# Side-chain changes in a minibinder for a hemerythrin domain protein

The target is a hemerythrin domain-containing protein from Candidatus Sericytochromatia bacterium.

Target sequence: MMATDLLKKQHRKAEELFKKLEKGGRMTAGTLDDLATDLIAHMAIENEIFYPAVRSVQPDLIAEAIEEHAVAEFELKRLIATNPKDKAFAPRLKVLQELIEHHVEEEERDLFPKIEKALGGARSTELVAAMQQRFKEIKADDTLSLLFKGAKSADERSRAADLATAT

Starting binder sequence: MTMKEILVILIDDLKVDVEDNPKLLKEVDSIVKEVKKAKNMTKLELLQLAADKIIKRVEAMGPKGPMREILESVKASRGQ

Predicted complex (target, then binder):
């Protein structure tokens, strides 16, 4: 499996979670937590492992992708802090979705094909192993606590989400 | 949507956090206008402009609140 195949698989999972969130319902809080955890881990392995390893192939596109990550991170953390019943929730979800879709499309269209041509099989295998291990480590960590630092905001979100899913 | 359109909406949403401060509301409007009027910018330049303005705006809100912690994480991500 290529390093880019791993990243594409994570992109498809994020798209599935966005689709579930658009439908709403009782599991919105859980689906949002899954999306947040997956996106933070995905962006982290790109910033920490993938991009540094392949930066020389397309330094300008990678610089752009890092800035897209920063903007997406801002919107994601803002969305997580928003009560799902607040009228601001749906617009913020849409902005995040648009940011991620734009980023994914450009990576898969413009960046990944060039990296796939430049990256040898042995090197790609080493990257996949490192990226998978780091992804697992980040997801095992308390990612929501890291997003909200100070626990209070995370606790408030959990309580609000429970109320939003009550029938 | 284009990246510019996405960024305009994202920045305009900052008004929610400062709705009771006319000076800060005016600053957000100024940033929105600057991004809308941006011409001959590369996508990277546009993203950098937006990220810089978001950081500056959140810093002006003061040292407390969830927006400040989000800011510190965003700065760390950009430092790579």
């Amino acid at each position: 499996m290529m390093a880019t195949d791993l990243l594409k698989k994570q992109h498809r999972k994020a798209e599935e979670l966005f689709k579930k969130l658009e439908k709403g319902g009782r599991m919105t809080a859980g689906t949002l937590d899954d999306l947040a955890t997956d996106l933070i881990a995905h962006m982290a392995i790109e910033n920490e492992i993938f991009y540094p390893a392949v930066r020389s192939v397309q330094p300008d596109l990678i610089a752009e992708a890092i800035e897209e990550h920063a903007v997406a991170e801002f919107e994601l953390k803002r969305l997580i802090a928003t009560n799902p019943k607040d009228k601001a929730f749906a617009p913020r979800l849409k902005v995040l979705q648009e940011l991620i879709e734009h980023h994914v499309e450009e990576e898969e269209r413009d960046l990944f094909p060039k990296i796939e041509k430049a990256l040898g099989g042995a090197r790609s295998t080493e990257l996949v192993a490192a990226m998978q291990q780091r992804f697992k480590e980040i997801k095992a960590d308390d990612t929501l606590s890291l997003l909200f630092k100070g626990a209070k905001s995370a606790d408030e979100r959990s309580r609000a989400a429970d109320l939003a899913t009550a029938t | 949507m284009t990246m510019k359109e996405i960024l305009v909406i994202l920045i305009d949403d900052l008004k929610v956090d400062v709705e009771d401060n006319p000076k800060l509301l005016k600053e957000v409007d100024s940033i929105v206008k600057e991004v809308k009027k941006a011409k001959n910018m590369t996508k990277l330049e546009l993203l950098q402009l937006a990220a810089d303005k978001i950081i500056k705006r959140v810093e002006a809100m003061g040292p407390k609140g969830p927006m400040r912690e989000i800011l510190e994480s965003v700065k760390a991500s950009r430092g790579q």

Every structure and binding effect described here is computed, not measured.

## 1. M3L and D13N

The first candidate makes the changes M3L and D13N in binder helix 1, and predicted affinity falls. L3 keeps methionine's contact with target H102 but not with E68 or L99. Neutral N13 gives up the aspartate's salt bridges to target R78 and R92. Either loss could be responsible, and the starting design remains the parent.

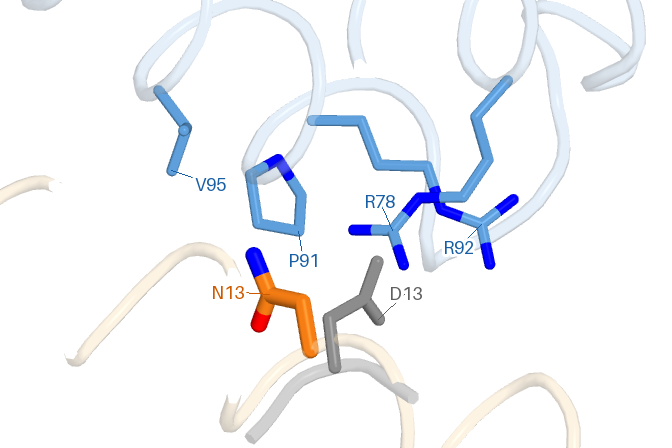
D13N beside target R78, P91, R92 and V95, with the old side chain gray, the new one orange and target residues blue. These views use one predicted model apiece and draw its polar contacts as dashes; a bond that most other predictions lack is treated as absent in the text.

## 2. M3R and I6T

The pair M3R and I6T is disfavored by the calculation. Binder R3 forms salt bridges with target E68 and E106 but leaves L99, while binder K43 loses its own bridge to E68. The added charge may therefore partly replace an existing pairing. Binder T6 still lies against target E98 and L99 and adds V95, though with a more polar surface.

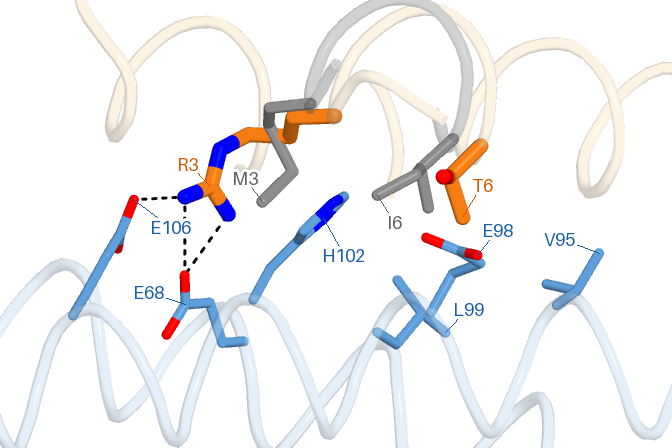
I6T and M3R near target E68, V95, E98, L99, H102 and E106.

## 3. D17E, M61K, M67N and E69A

With D17E, M61K, M67N and E69A, the modelled interaction gets weaker. Binder E17 preserves the salt bridge to target R78, and positions 61 and 69 have no stable contact before or after. Binder N67 loses methionine's packing against target F74, a plausible cost of shortening a hydrophobic side chain to an amide. The binder also shifts, which obscures the individual effects.

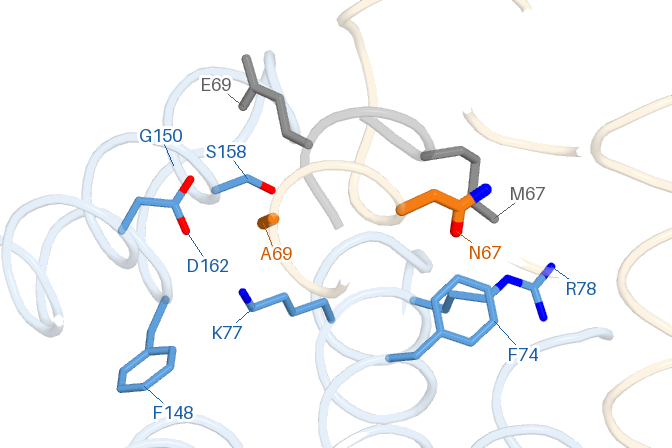
M67N and E69A with target residues including F74, K77, R78, F148 and D162.

## 4. D13W and S77N

This candidate combines D13W with S77N and is inferior by the score. Binder W13 rests on target A88 and P91 instead of pairing with R78 and R92, and binder N77 loses serine's hydrogen bond to target E73. The binder moves, and its new packing apparently fails to repay the lost polar interactions.

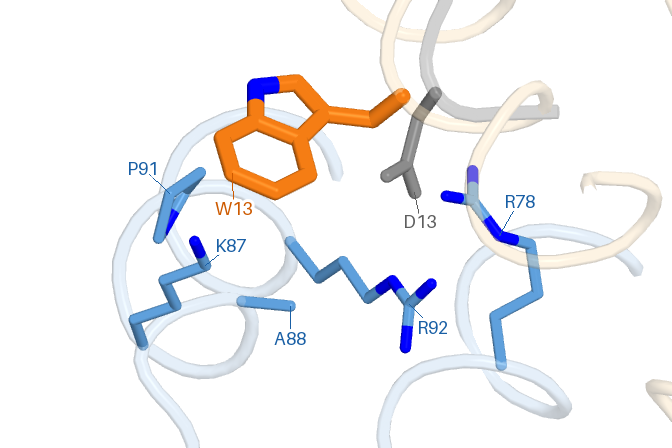
D13W among target R78, K87, A88, P91 and R92.

## 5. D13E, L14P, I54L and M67A

Predicted affinity falls sharply with D13E, L14P, I54L and M67A. No reliable binding arrangement emerges, so only the old contacts offer clues. In the parent, binder L14, I54 and M67 all touch target F74. Changing them together may dismantle this hydrophobic cluster, and proline is also likely to distort helix 1.

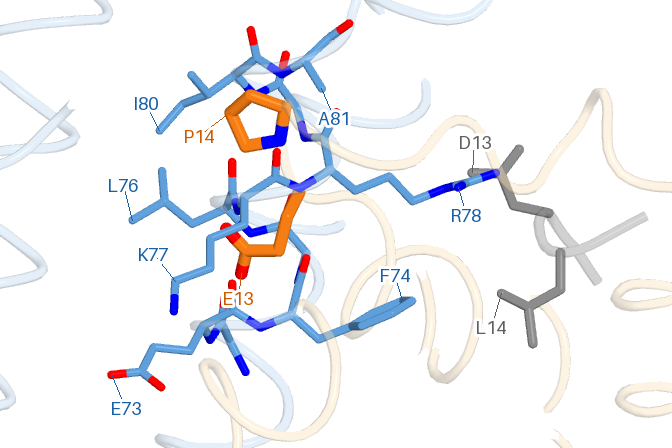
D13E and L14P overlaid on the parent's pose, beside target residues A72 through A81.

## 6. L10R and L44E

Together, L10R and L44E are strongly disfavored by the calculation, and the binder's placement becomes uncertain. The parent's L10 fits against target F74, E75 and V95, where arginine would probably have to bury its charge. Binder L44 lies on target A63, E64 and E67, where glutamate risks repulsion. The effects cannot be separated.

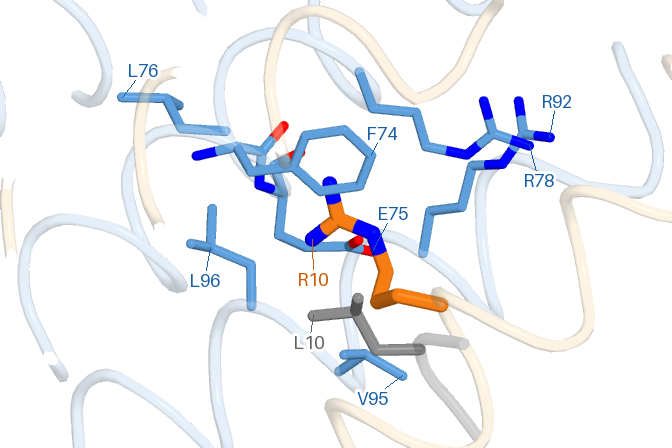
L10R superimposed on the parent's pose, near target F74, E75, R78, R92 and V95.

## 7. A51L and S77Q

With A51L and S77Q, the modelled interaction gets stronger. In binder helix 3, A51 only grazes the target, whereas leucine reaches target E67, A70 and V71. Binder Q77 retains the hydrogen bond to target E73. Filling spare room at position 51 is the likelier explanation, although neither change is tested alone. Both pass into the new parent.

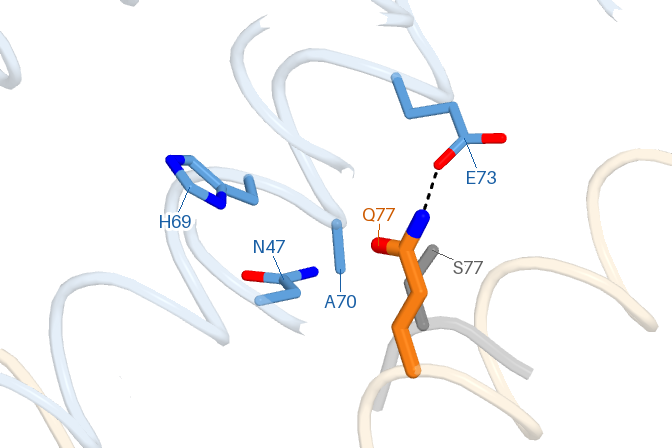
S77Q with target N47, H69, A70 and E73.

## 8. D13N and L44I

Introducing D13N and L44I makes predicted affinity fall. Binder I44 touches target A63 and E67 just as leucine does. Binder N13 again forfeits the salt bridges to target R78 and R92, and a new bridge from binder D17 to R92 does not rescue the candidate. The parallel with candidate 1 suggests that the charge at position 13 matters.

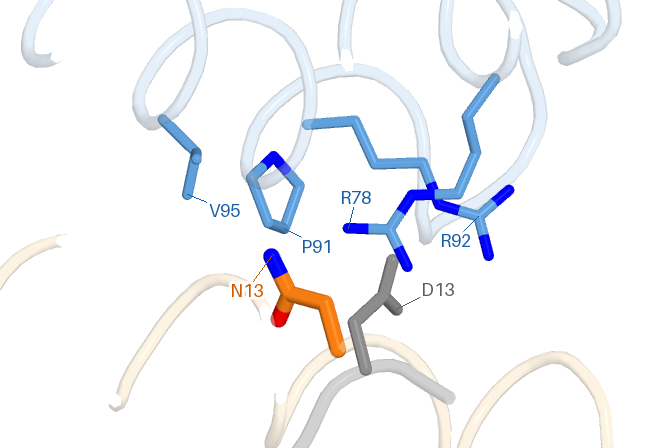
D13N facing target R78, P91, R92 and V95.

## 9. V16D and L47Y

The candidate carrying V16D and L47Y is inferior to the parent by the score. Binder D16 gains a salt bridge to target R92, and binder Y47 a hydrogen bond to target E68. However, binder K43 loses its bridges to target E64 and E68. The bulky tyrosine may crowd that network, so that its new contact comes at a neighbor's expense.

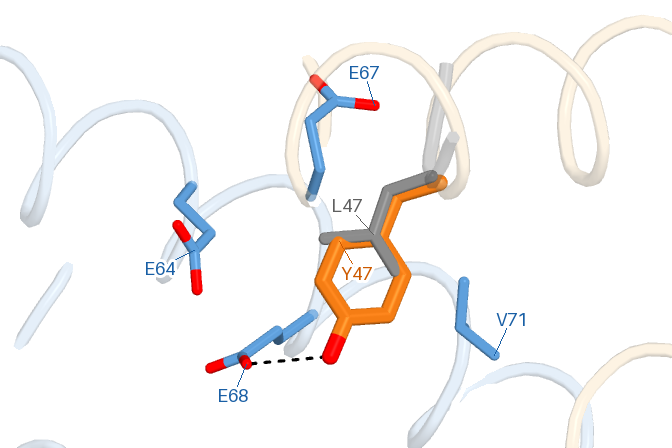
L47Y against target E64, E67, E68 and V71.

## 10. D13I, D17W, K43H and I70Q

The modelled interaction gets much weaker with D13I, D17W, K43H and I70Q, and the new contacts cannot be trusted. The changes remove the binder acids facing target R78 and R92, as well as the lysine facing target E64, E68 and E106. They also put a polar group where binder I70 meets target F74. Broad loss of complementarity is the probable cause.

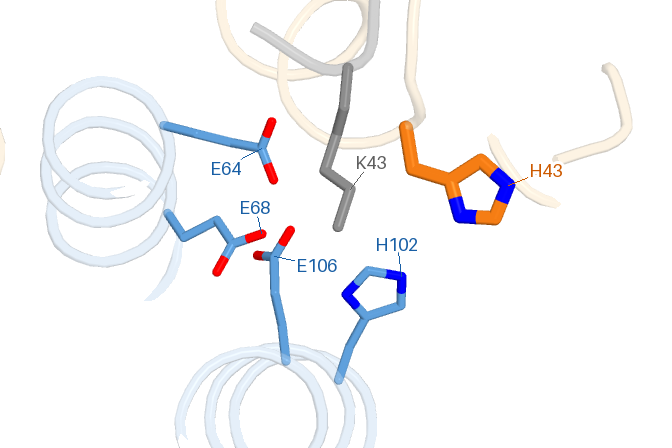
K43H placed on the parent's pose, among target E64, E68, H102 and E106.

## 11. M67L and E69A

The helix 4 changes M67L and E69A are favored by the calculation. Binder L67 maintains packing on target F74 and R78, while A69 settles against target D162, where glutamate merely brushed target K149. Candidate 3 also contains E69A, but with a polar residue at 67 among other differences, so keeping that position hydrophobic may matter. Both changes are carried forward.

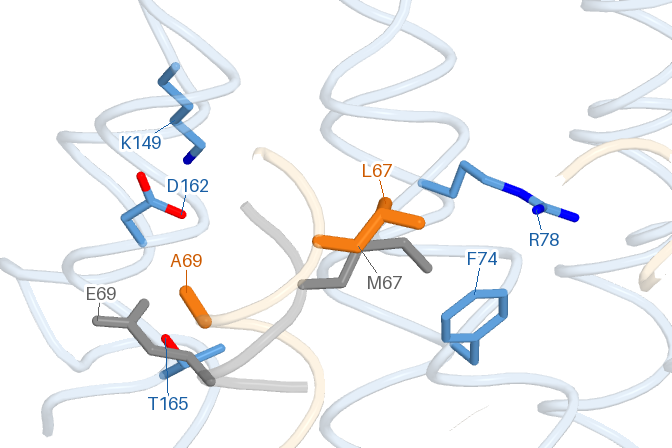
M67L and E69A near target F74, R78, K149, D162 and T165.

## 12. L14K and R78A

Changing the binder by L14K and R78A brings a large fall in predicted affinity, with no dependable model of the complex. Alanine cannot reproduce the salt bridge from binder R78 to target E67. Lysine at 14 would place a positive charge near target F74 and the target's own R78. Either could contribute.

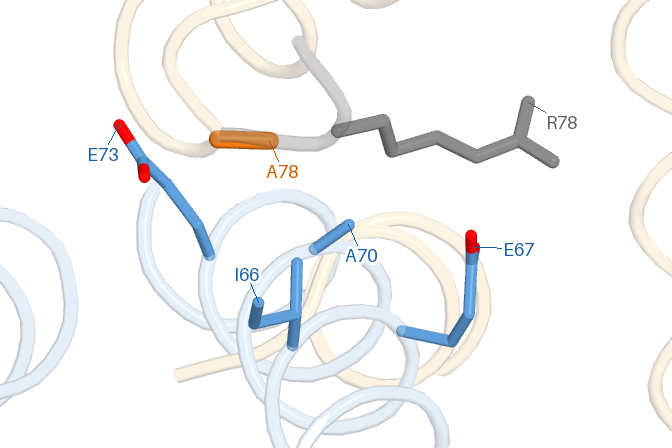
Binder R78A overlaid on the parent's pose, near target I66, E67, A70 and E73.

## 13. L7M, L10R, D13Y and K43S

A candidate with L7M, L10R, D13Y and K43S is far inferior by the score. Its position on the target is unresolved. As in candidate 6, arginine replaces the leucine that covers target F74 and V95. The charges of binder D13 and K43 disappear too, so packing and ion pairing probably suffer together.

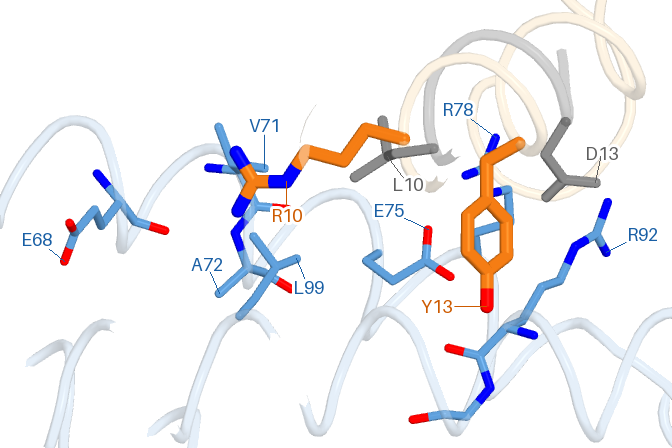
D13Y and L10R on the parent's pose, with target residues including V71, E75, R78, R92 and L99.

## 14. M1Y, L10M, A69E and S73N

The calculation disfavors M1Y, L10M, A69E and S73N. Binder Y1 adds a backbone hydrogen bond to target H102, M10 reaches target V71, and E69 pairs with target K149. Against these gains, binder N73 loses serine's hydrogen bonds to target E73 and K77, and position 10 loses its backbone bond to target R78. The contacts single out no cause.

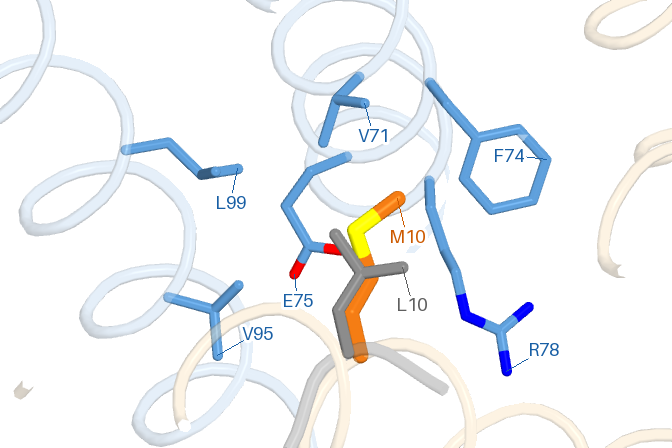
L10M among target V71, F74, E75, R78, V95 and L99.

## 15. L44R, L51R, S73K and R78N

Predicted affinity is essentially unchanged by L44R, L51R, S73K and R78N. The binder shifts, and its positions 73 and 78 largely disengage. Binder R51 now bridges to target E67 and D155 while still touching A70 and V71, and binder R44 pairs with target D162. These bridges may offset the losses, suggesting that binder R78 is replaceable. The parent is retained.

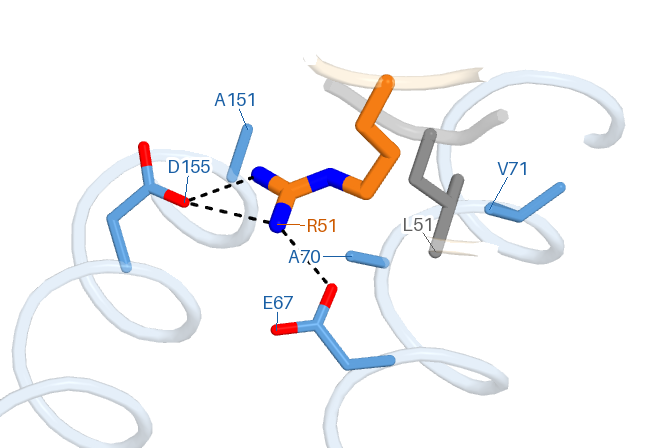
L51R with the old binder laid onto the new pose, beside target E67, A70, V71, A151 and D155.

## 16. L14I and K43R

With L14I and K43R, the modelled interaction gets weaker. Binder I14 makes fuller contact with target F74. Binder R43 keeps the bridges to target E64 and E68 but trades the one to E106 for a hydrogen bond to the H102 backbone. Lysine may fit this acidic cluster better, although β-branched isoleucine could also strain helix 1.

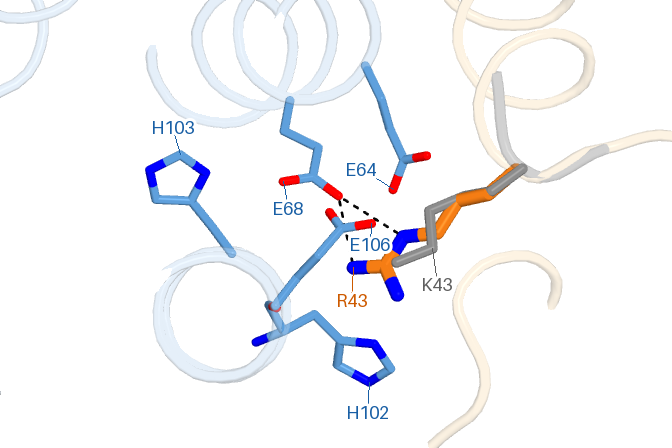
K43R among target E64, E68, H102, H103 and E106.

## 17. L10M and L44N

The combination of L10M and L44N is inferior by the score. Binder M10 extends to target V71 and L99, but binder L7 loses its contact with V71. Binder N44 touches target E64 without leucine's coverage of A63 and E67. That loss may be the cost, though methionine at 10 is also suspect because candidate 14 shares it.

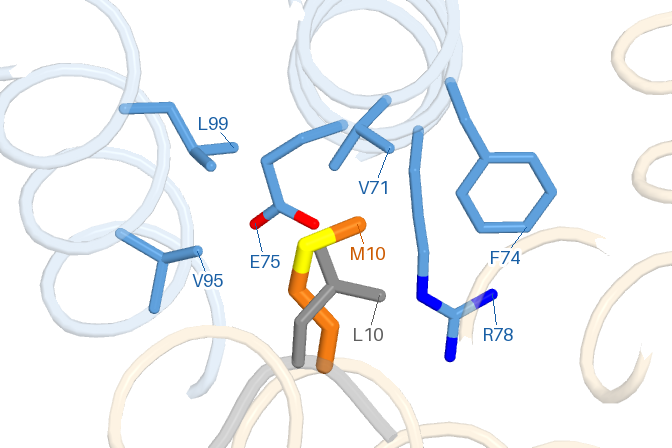
L10M beside target V71, F74, E75, R78, V95 and L99.

## 18. I6V, V32T, R57I and A69V

Predicted affinity rises with I6V, V32T, R57I and A69V. Binder V6 preserves contact with target E98 and L99, and positions 32 and 57 make no lasting target contact. Binder V69 leaves target D162 for F148, R159 and A160. Its larger nonpolar surface plausibly suits this patch, but the other changes may contribute. All are kept.

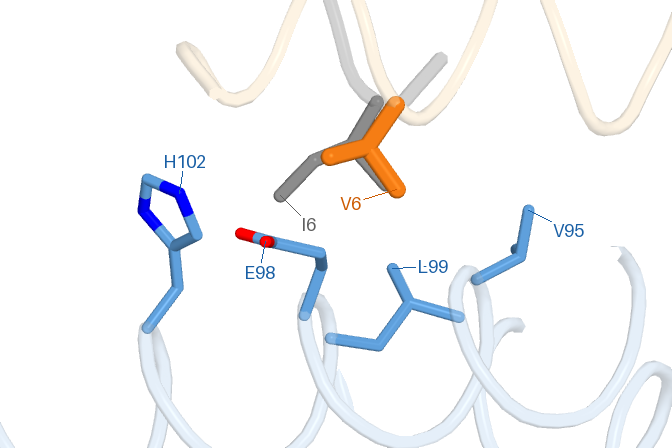
I6V with target V95, E98, L99 and H102.

## The resulting design

Candidate 18 is the best overall and is far superior to the starting design by the score, with a confidently predicted interface. Relative to the start, it carries I6V, V32T, A51L, R57I, M67L, E69V and S77Q.

Final binder sequence: MTMKEVLVILIDDLKVDVEDNPKLLKEVDSITKEVKKAKNMTKLELLQLALDKIIKIVEAMGPKGPLRVILESVKAQRGQ

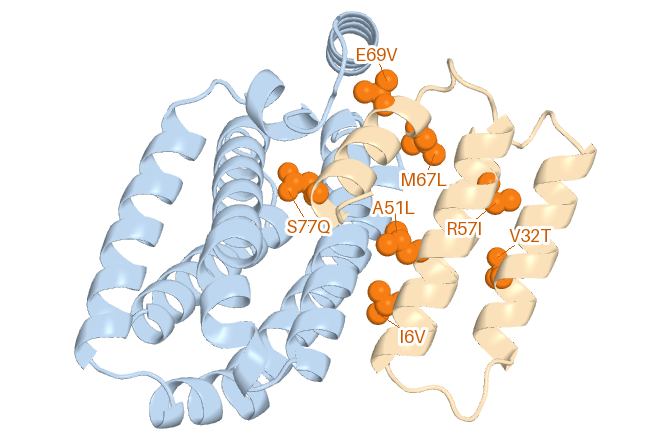
The whole final complex, with the target pale blue, the binder pale orange and side chains that differ from the start as orange spheres.

## What the target asks of a binder

The predictions favor a hydrophobic center flanked by complementary charges. Because every candidate combines changes, the preferences at individual positions remain inferences.

The center covers target V71, F74, V95 and L99, using binder M3, V6, I9, L10, L14, L51, I54 and I70. The favored changes preserve or extend nonpolar packing: a side chain at binder position 51 long enough to reach target V71, leucine at 67, and a small hydrophobic residue at 69, where valine reaches target F148.

On one flank, the calculation favors binder aspartates at 13 and 17, facing the basic patch of target R78 and R92. On the other, it favors lysine at 43 among target E64, E68 and E106, with binder leucines at 44 and 47 alongside. Target E67 appears to want a positive partner, supplied by binder R78 or, in a shifted pose, R51.

The predictions argue against replacing binder D13 or K43, putting a positive charge at 10 or 14, introducing proline into helix 1, or making position 67 small or polar. They also caution against adding a salt bridge or hydrogen bond that displaces an existing one.